Substitutions in a minibinder against Protein C10

The starting design is an 82-residue helical minibinder set against Protein C10 from Aspidochirotida, whose sequence here may represent a single domain. All structures are models, and every gain, loss or neutral effect is a computational estimate rather than a measurement.

Target sequence: MSLHMEPKLSLEDTKAALTDILDALLAPANKEKLDDARKVAGNDMMKMMHHVFPLVTKIQQEVIQKHGFGSEGEDAIKFVQTVRQYEIQDAEVAQLALRLKSNFLPPHPTMAPPQTP

Starting binder: SNLSPEERLERTNRIVNEFMKAYRKAKRKGTPEQREMVKELEGDLAFYIMVESMPEYREEDKIFLKELREKSRNLLKEIGLL

A model of the two together, with the target as the first chain:
């Protein structure tokens, strides 16, 4: 079975869409809402998913409508699948996607410490 | 686990395809309860797709994602969409 899905956007258009989403998240009204939601969520991943991620998704859906997607939940899923496919192919998409995810993931100190002698 | 990026994408695509079948079934012929369940789980699926792409990030994330997809699947089964 093929792992490849037919992406709706080209690689460069996907980079443009991700950049537009990241810019929109920095707009003062959106940043204020996100900052408030992150304060409520703290370091709790469930609260991030429930309080922060929906704000990011709303902004994402508004932006992708300018990039040829509809407004249905199915369109949001198609967009994130497109990003997933390109991020395995392209380091810049991977970096842009990581910046987007950082808005709704708590920092986590689980990195294994270096082994000591 | 050390799945390749392609293997991780394949797993994600199988999960998405299963969920999207349930979503379309609910949208076309679903009860109000089935439609509301899918609407609530839509965000969970989008979150899963975004976060699951992190290959080496945190074991806590991997555990959370496993629990998220299993709970979502079980809810869909219980309400008759899977």
């Amino acid at each position: 079975m093929s792992l490849h899905m037919e992406p709706k956007l080209s690689l460069e258009d996907t980079k443009a869409a991700l950049t537009d989403i990241l810019d929109a998240l920095l707009a003062p009204a959106n940043k204020e809402k996100l900052d408030d939601a992150r304060k409520v969520a703290g370091n709790d991943m469930m609260k991030m998913m429930h309080h922060v991620f929906p704000l990011v998704t709303k902004i994402q859906q508004e932006v992708i409508q300018k990039h040829g997607f509809g407004s249905e939940g199915e369109d949001a899923i198609k967009f994130v699948q497109t990003v997933r496919q390109y991020e395995i192919q392209d380091a810049e998409v991977a970096q842009l996607a990581l910046r987007l995810k950082s808005n709704f993931l708590p920092p986590h100190p689980t990195m294994a410490p270096p082994q000591t002698p | 686990s050390n799945l390749s990026p392609e293997e991780r994408l394949e797993r994600t695509n199988r999960i998405v395809n299963e969920f999207m079948k349930a979503y379309r079934k609910a949208k076309r012929k679903g009860t109000p309860e089935q439609r509301e369940m899918v609407k609530e789980l839509e965000g969970d699926l989008a979150f899963y797709i975004m976060v699951e792409s992190m290959p080496e990030y945190r074991e806590e994330d991997k555990i959370f994602l496993k629990e998220l997809r299993e709970k979502s699947r079980n809810l869909l089964k219980e309400i008759g969409l899977l």

The binder's second helix lies across the middle of the site, where Ala46, Phe47, Ile49 and Met50 meet a hydrophobic target surface that includes Met49, Phe53, Ile77, Val80 and Phe104. Its first helix runs along the target from Glu74 to Ile88, and its third covers target Met45, Met46 and Met49. Binder Thr12, Ile49 and Glu52 all make polar contacts with target Arg84. Each variant is built from and compared with the parent sequence, meaning the best design up to that point.

1. What binding outcome is expected from Val16 to Ile together with Glu52 to Arg? It is likely comparable to the parent sequence, which stays. In the first helix, Ile16 touches target Gln81 as valine does. Arg52 gives up the salt bridge to target Arg84 and only grazes it, so that charge pair seems dispensable in this combination.

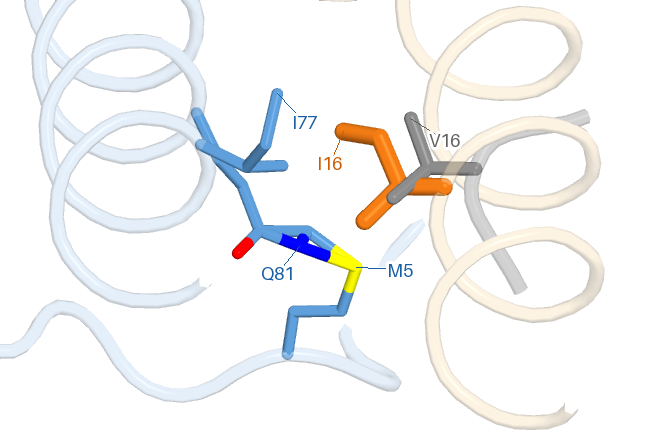
Val16 to Ile near target Ile77 and Gln81, with the old side chain gray, the new one orange and target residues blue, as in all the close-ups. Here and below, any dashes link polar atoms that lie close in one sampled model; a bond that most other predictions lack is treated as absent in the text.

2. Does Phe47 to Leu reduce the binder's affinity? Yes, predicted affinity falls sharply, and the substitution is dropped. Phe47 sits among target Met49, Phe53 and Phe104, whereas the leucine variant cannot be placed reliably on the target. Leucine is also hydrophobic, so the size and flat face of the aromatic ring probably matter here.

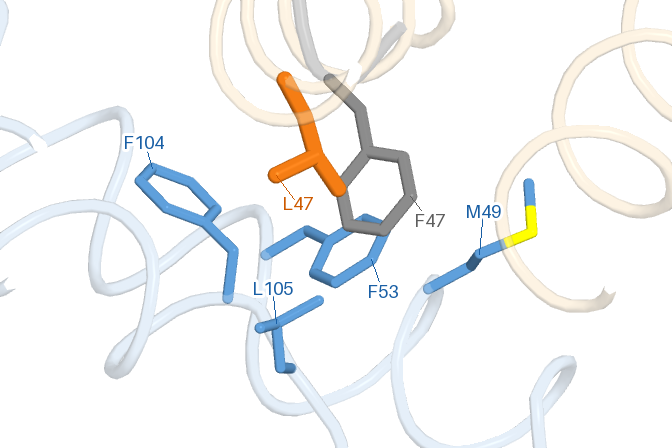
Phe47 to Leu beside target Met49, Phe53, Phe104 and Leu105.

3. Does the variant with Ala46 to Lys, Glu52 to Arg and Leu68 to Tyr hold on more tightly? Seemingly not; its modelled grip loosens, and the parent sequence stands. Lys46 reaches beyond target Phe53 to Thr57, Ala76, Ile77 and Val80, but a charge in such nonpolar surroundings may be costly. Meanwhile Arg52 loses target Arg84, and Tyr68 in the third helix loses target Met49, so the cause may be shared.

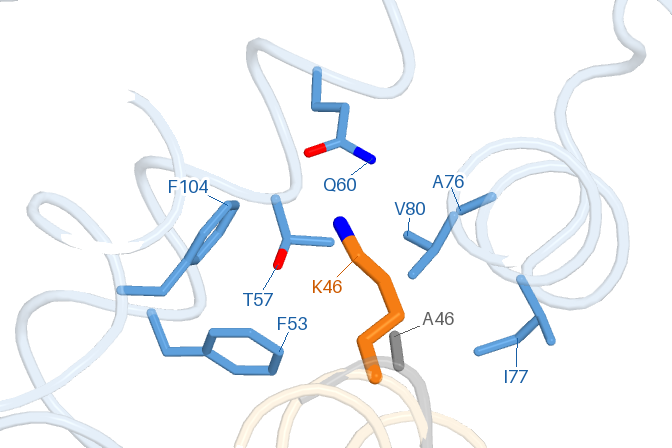
Ala46 to Lys among target Phe53, Thr57, Ala76, Ile77 and Val80.

4. What impact do Glu42 to Tyr and Glu52 to Leu have on binding strength? Predicted strength decreases greatly, and neither is kept. In the parent sequence, Glu42 rests against target Gly73 and Glu52 pairs with target Arg84. The variant has no trustworthy bound model, so crowding by tyrosine and a poor match between leucine and the charged arginine are only possibilities.

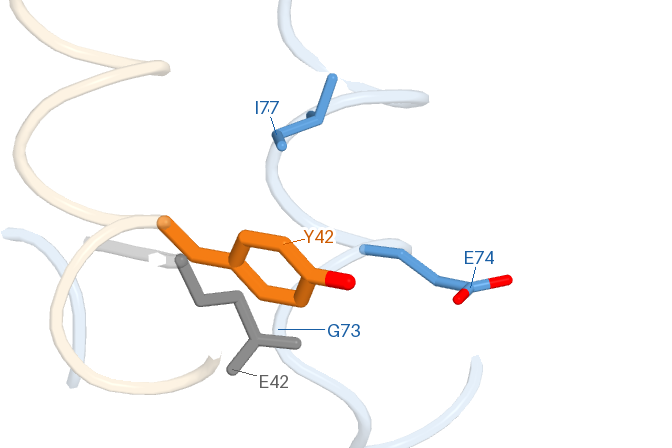
Glu42 to Tyr near target Gly73, Glu74 and Ile77.

5. How are Pro5 to Glu and Ile49 to Ala expected to affect binding? It is likely impaired, so the parent sequence remains. Glu5, early in the first helix, lacks proline's contact with target Ile88. Ala49 keeps the backbone hydrogen bond to target Arg84 but no longer covers Ile77 and Val80, and the links from binder Thr12 and Glu52 to Arg84 disappear. Lost hydrophobic packing is a plausible cause.

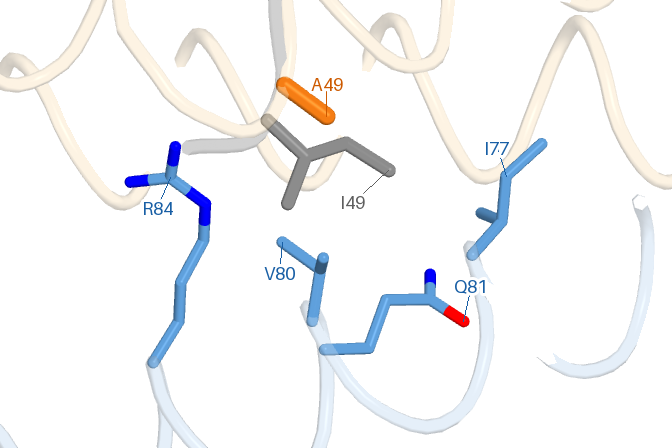
Ile49 to Ala facing target Ile77, Val80, Gln81 and Arg84.

6. Do Glu10 to Arg, Tyr23 to Phe and Ser53 to Lys reduce affinity? No, they leave predicted affinity about as it is, and are not adopted. Position 10 stays off the target, and Phe23 loses tyrosine's contact with target Glu74. Lys53 replaces serine's hydrogen bonds to target Glu87 and Lys101 with a salt bridge to Glu87. The gains and losses may simply cancel.

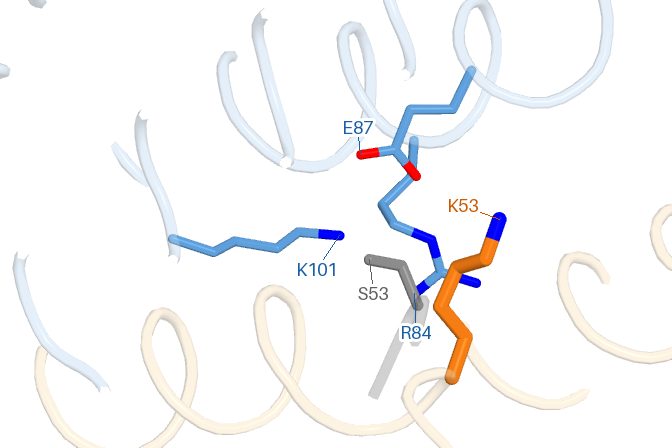
Ser53 to Lys near target Arg84, Glu87 and Lys101.

7. Does the Ala46 to Thr variant hold the target more tightly? Seemingly yes, according to the prediction, and it becomes the parent sequence. Thr46 keeps target Phe53 and adds Val80, suggesting that a small branched side chain fills space alanine leaves empty. Binder Met50 also reaches Phe53, and binder Phe19 meets target Ile77 as Leu45 lets go of it.

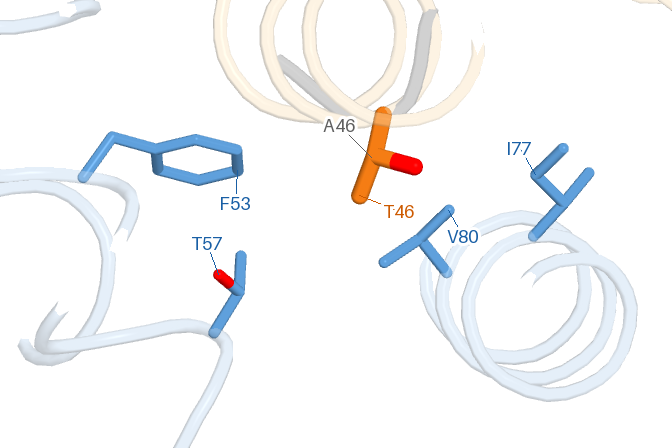
Ala46 to Thr among target Phe53, Thr57, Ile77 and Val80.

8. What do Val16 to Ala and Met54 to Glu do to binding strength? Computed strength increases, and both are carried forward. Ala16 still touches target Gln81. In the loop after the second helix, Glu54 trades methionine's packing against target Leu98, Lys101 and Leu105 for a salt bridge to Lys101. That pairing could explain the gain, but so could the smaller residue at 16, since the first helix makes new contacts with target Glu72, Lys78 and Arg84.

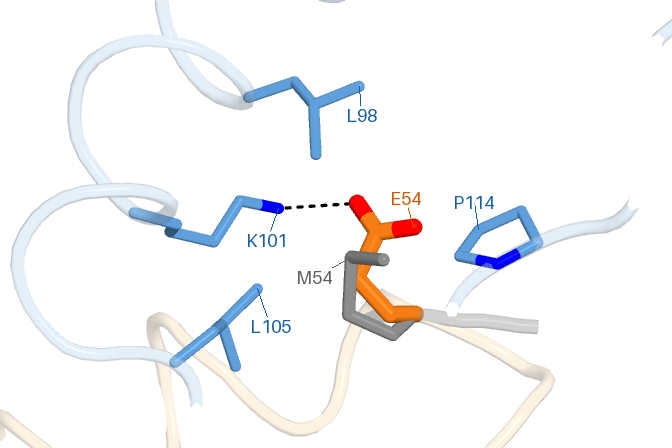
Met54 to Glu near target Leu98, Lys101 and Leu105.

9. What is the expected outcome of Phe47 to Met, Ile49 to Tyr and Arg58 to Asn? Binding is likely much impaired, and the variant is set aside. Met47 retains target Phe53 and Phe104 but loses Met45 and Met49. Tyr49 extends to target Gln81, while binder Thr46 parts from Phe53 and Val80, perhaps levered away by the larger neighbor. Asn58, in the third helix, hydrogen-bonds to target His108 but lacks arginine's bond to the backbone of target Asn43. Disturbed central packing seems the likeliest explanation.

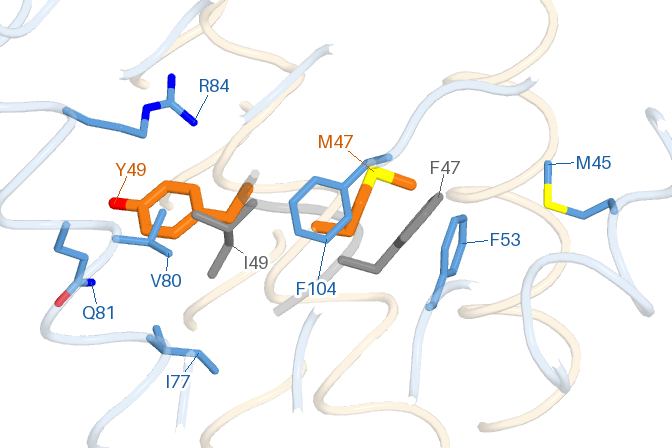
Ile49 to Tyr and Phe47 to Met with target Met45, Phe53, Val80, Gln81 and Phe104.

10. Does Glu67 to Lys lower affinity? No, predicted affinity is essentially unchanged, and so is the parent sequence. Neither side chain at this third-helix position engages the target, which probably explains why reversing the charge matters so little.

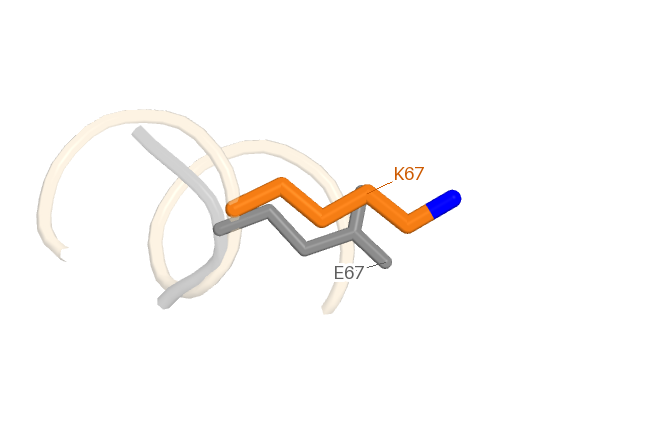
Glu67 to Lys, with no target residue close enough to draw.

11. Does the variant with Leu9 to Phe and Thr12 to Ser hold on more tightly? Seemingly not; its predicted grip loosens, and it is discarded. Phe9 meets the same target residues as leucine: Arg84, Gln85 and Ile88. Ser12 keeps the hydrogen bond to Arg84 but, lacking threonine's methyl group, loses the packing against it. Binder Glu52 also loses its salt bridge, and binder Glu54 comes near the like charge of target Glu87. The fit around Arg84 appears to suffer, though either substitution could be responsible.

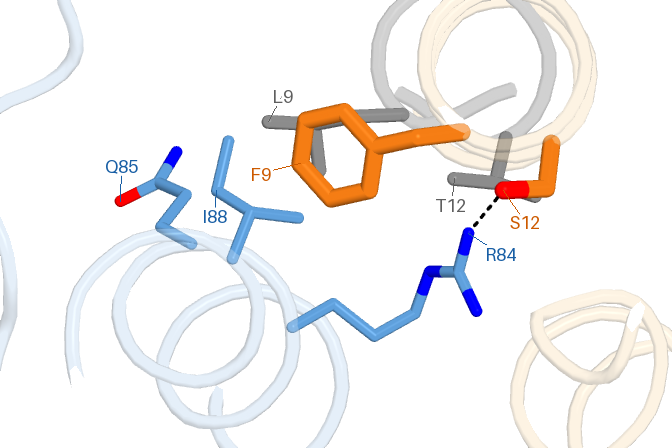
Leu9 to Phe and Thr12 to Ser beside target Arg84, Gln85 and Ile88.

12. What is the impact of Leu82 to Ile on binding strength? Modelled strength is about the same, and leucine stays. This is the binder's last residue, and it lies clear of the target in both forms, so a conservative exchange has little to act on.

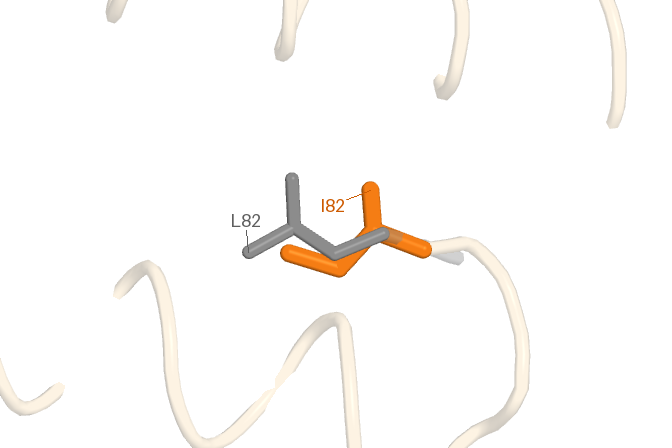
Leu82 to Ile, with no target residue near enough to show.

13. How is binding expected to respond to Leu9 to Val and Ile49 to His? It is likely impaired, and neither substitution is retained. The shorter Val9 no longer reaches target Gln85. His49 preserves the backbone bond to target Arg84 but loses Ile77 and Val80, and binder Thr46 slips off Val80 too. A polar ring probably suits this hydrophobic patch less well than isoleucine does.

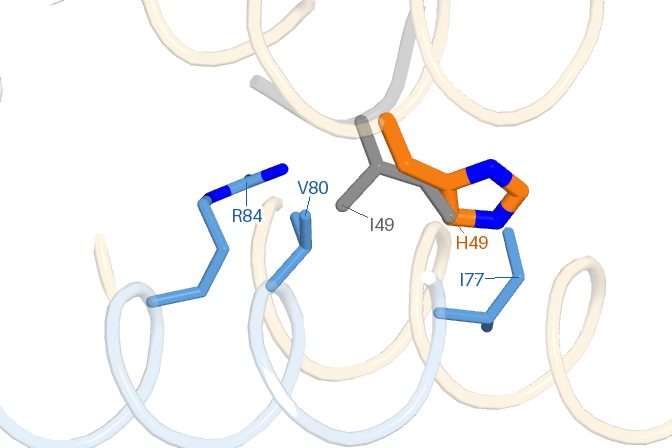
Ile49 to His facing target Ile77, Val80 and Arg84.

14. Do Pro5 to Ile, Thr46 to Glu and Glu52 to Leu reduce affinity? Yes, predicted affinity drops steeply, leaving the parent sequence in place. No dependable complex emerges, so new contacts cannot be read. Pro5 only brushes target Ile88 in the parent sequence, but Thr46 lies against target Phe53 and Val80, where a carboxylate would probably be poorly accommodated. Leu52, which cannot form a salt bridge to target Arg84, also appears in variant 4 and is another suspect.

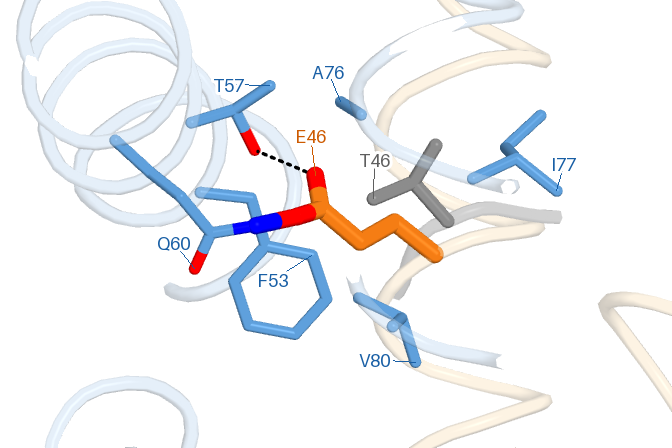
Thr46 to Glu among target Phe53, Thr57, Ile77 and Val80.

15. Does the variant with Thr12 to Val, Glu60 to Asp and Asp61 to Ala grip more tightly? Seemingly yes, in the model, and it becomes the parent sequence. Val12 stays against target Arg84 without threonine's hydrogen bond. Taken with the serine variant, this suggests that shape matters more than a hydroxyl there. In the third helix, Asp60 takes over the contact with target Met45 from position 61, while binder Glu42 and Leu45 gain target Ile77. No single substitution can be given the credit.

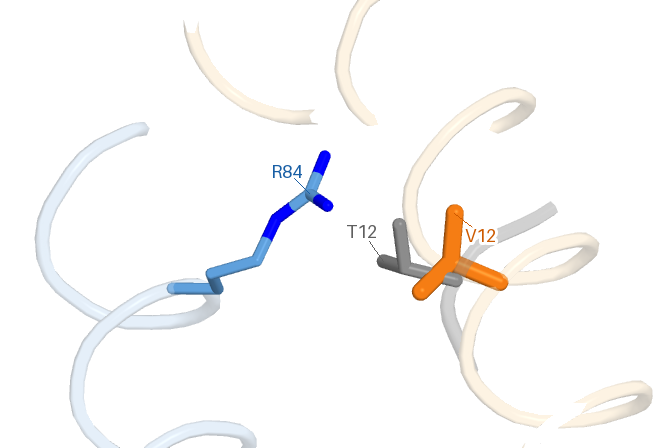
Thr12 to Val beside target Arg84.

16. What impact do Met20 to Gln, Glu42 to Trp and Thr46 to Tyr have on binding strength? Computed strength decreases, so they are left out. Gln20 keeps target Ile77 but loses Glu74, while Trp42 keeps target Gly73 and exchanges Ile77 for Glu74. Tyr46 spreads to target Thr57, Ala76 and Ile77 and hydrogen-bonds to Gln60, yet binder Ile49 loses its packing against Arg84. The added bulk may strain the fit, though the contacts do not settle the cause.

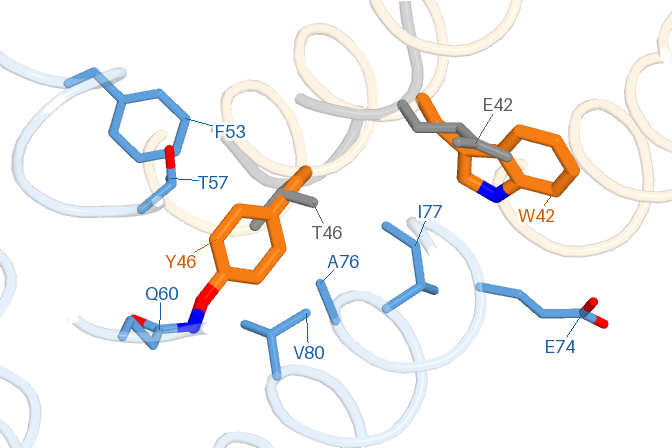
Thr46 to Tyr and Glu42 to Trp with target Phe53, Thr57, Gln60, Glu74 and Ile77.

The best design overall is variant 15, which combines Thr12 to Val, Val16 to Ala, Ala46 to Thr, Met54 to Glu, Glu60 to Asp and Asp61 to Ala. It is predicted to bind far better than the starting design, and its interface is modelled with confidence.

Final binder: SNLSPEERLERVNRIANEFMKAYRKAKRKGTPEQREMVKELEGDLTFYIMVESEPEYREDAKIFLKELREKSRNLLKEIGLL

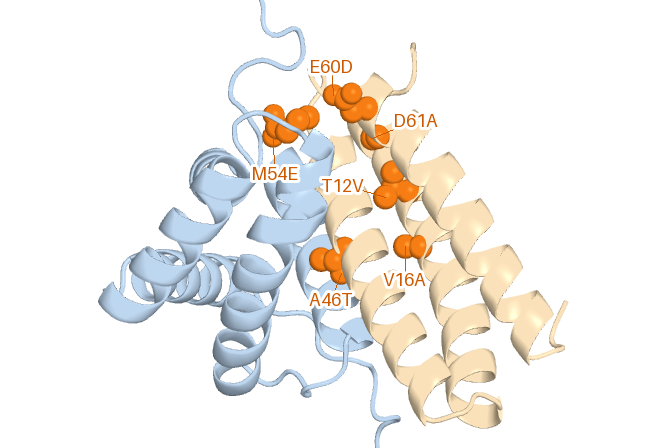
The whole final complex, with the target pale blue, the binder pale orange and the side chains that differ from the start as orange spheres.

The predictions favor a closely fitted, largely hydrophobic second helix. On the binder, that means aromatic Phe47 against target Met49, Phe53 and Phe104, small branched Thr46 against target Phe53 and Val80, and aliphatic Ile49 against target Val80 and Arg84. Binder Met50, never varied, spans the same surface. Only the preferences at 46 and 47 have support from single substitutions.

Around this core, the favored design sets binder Leu9 and Val12 against target Arg84 and keeps position 16 small. It also pairs acidic Glu52 and Glu54 with target Arg84 and Lys101, although the Glu52 bridge is not always needed. The predictions argue against giving up the ring at 47. More tentatively, since these come in combinations, they disfavor charged or bulky residues at 46, alanine or rings at 49, large aromatics at 42 and leucine at 52. Substitutions away from the interface, as at 67 and 82, bring no predicted benefit.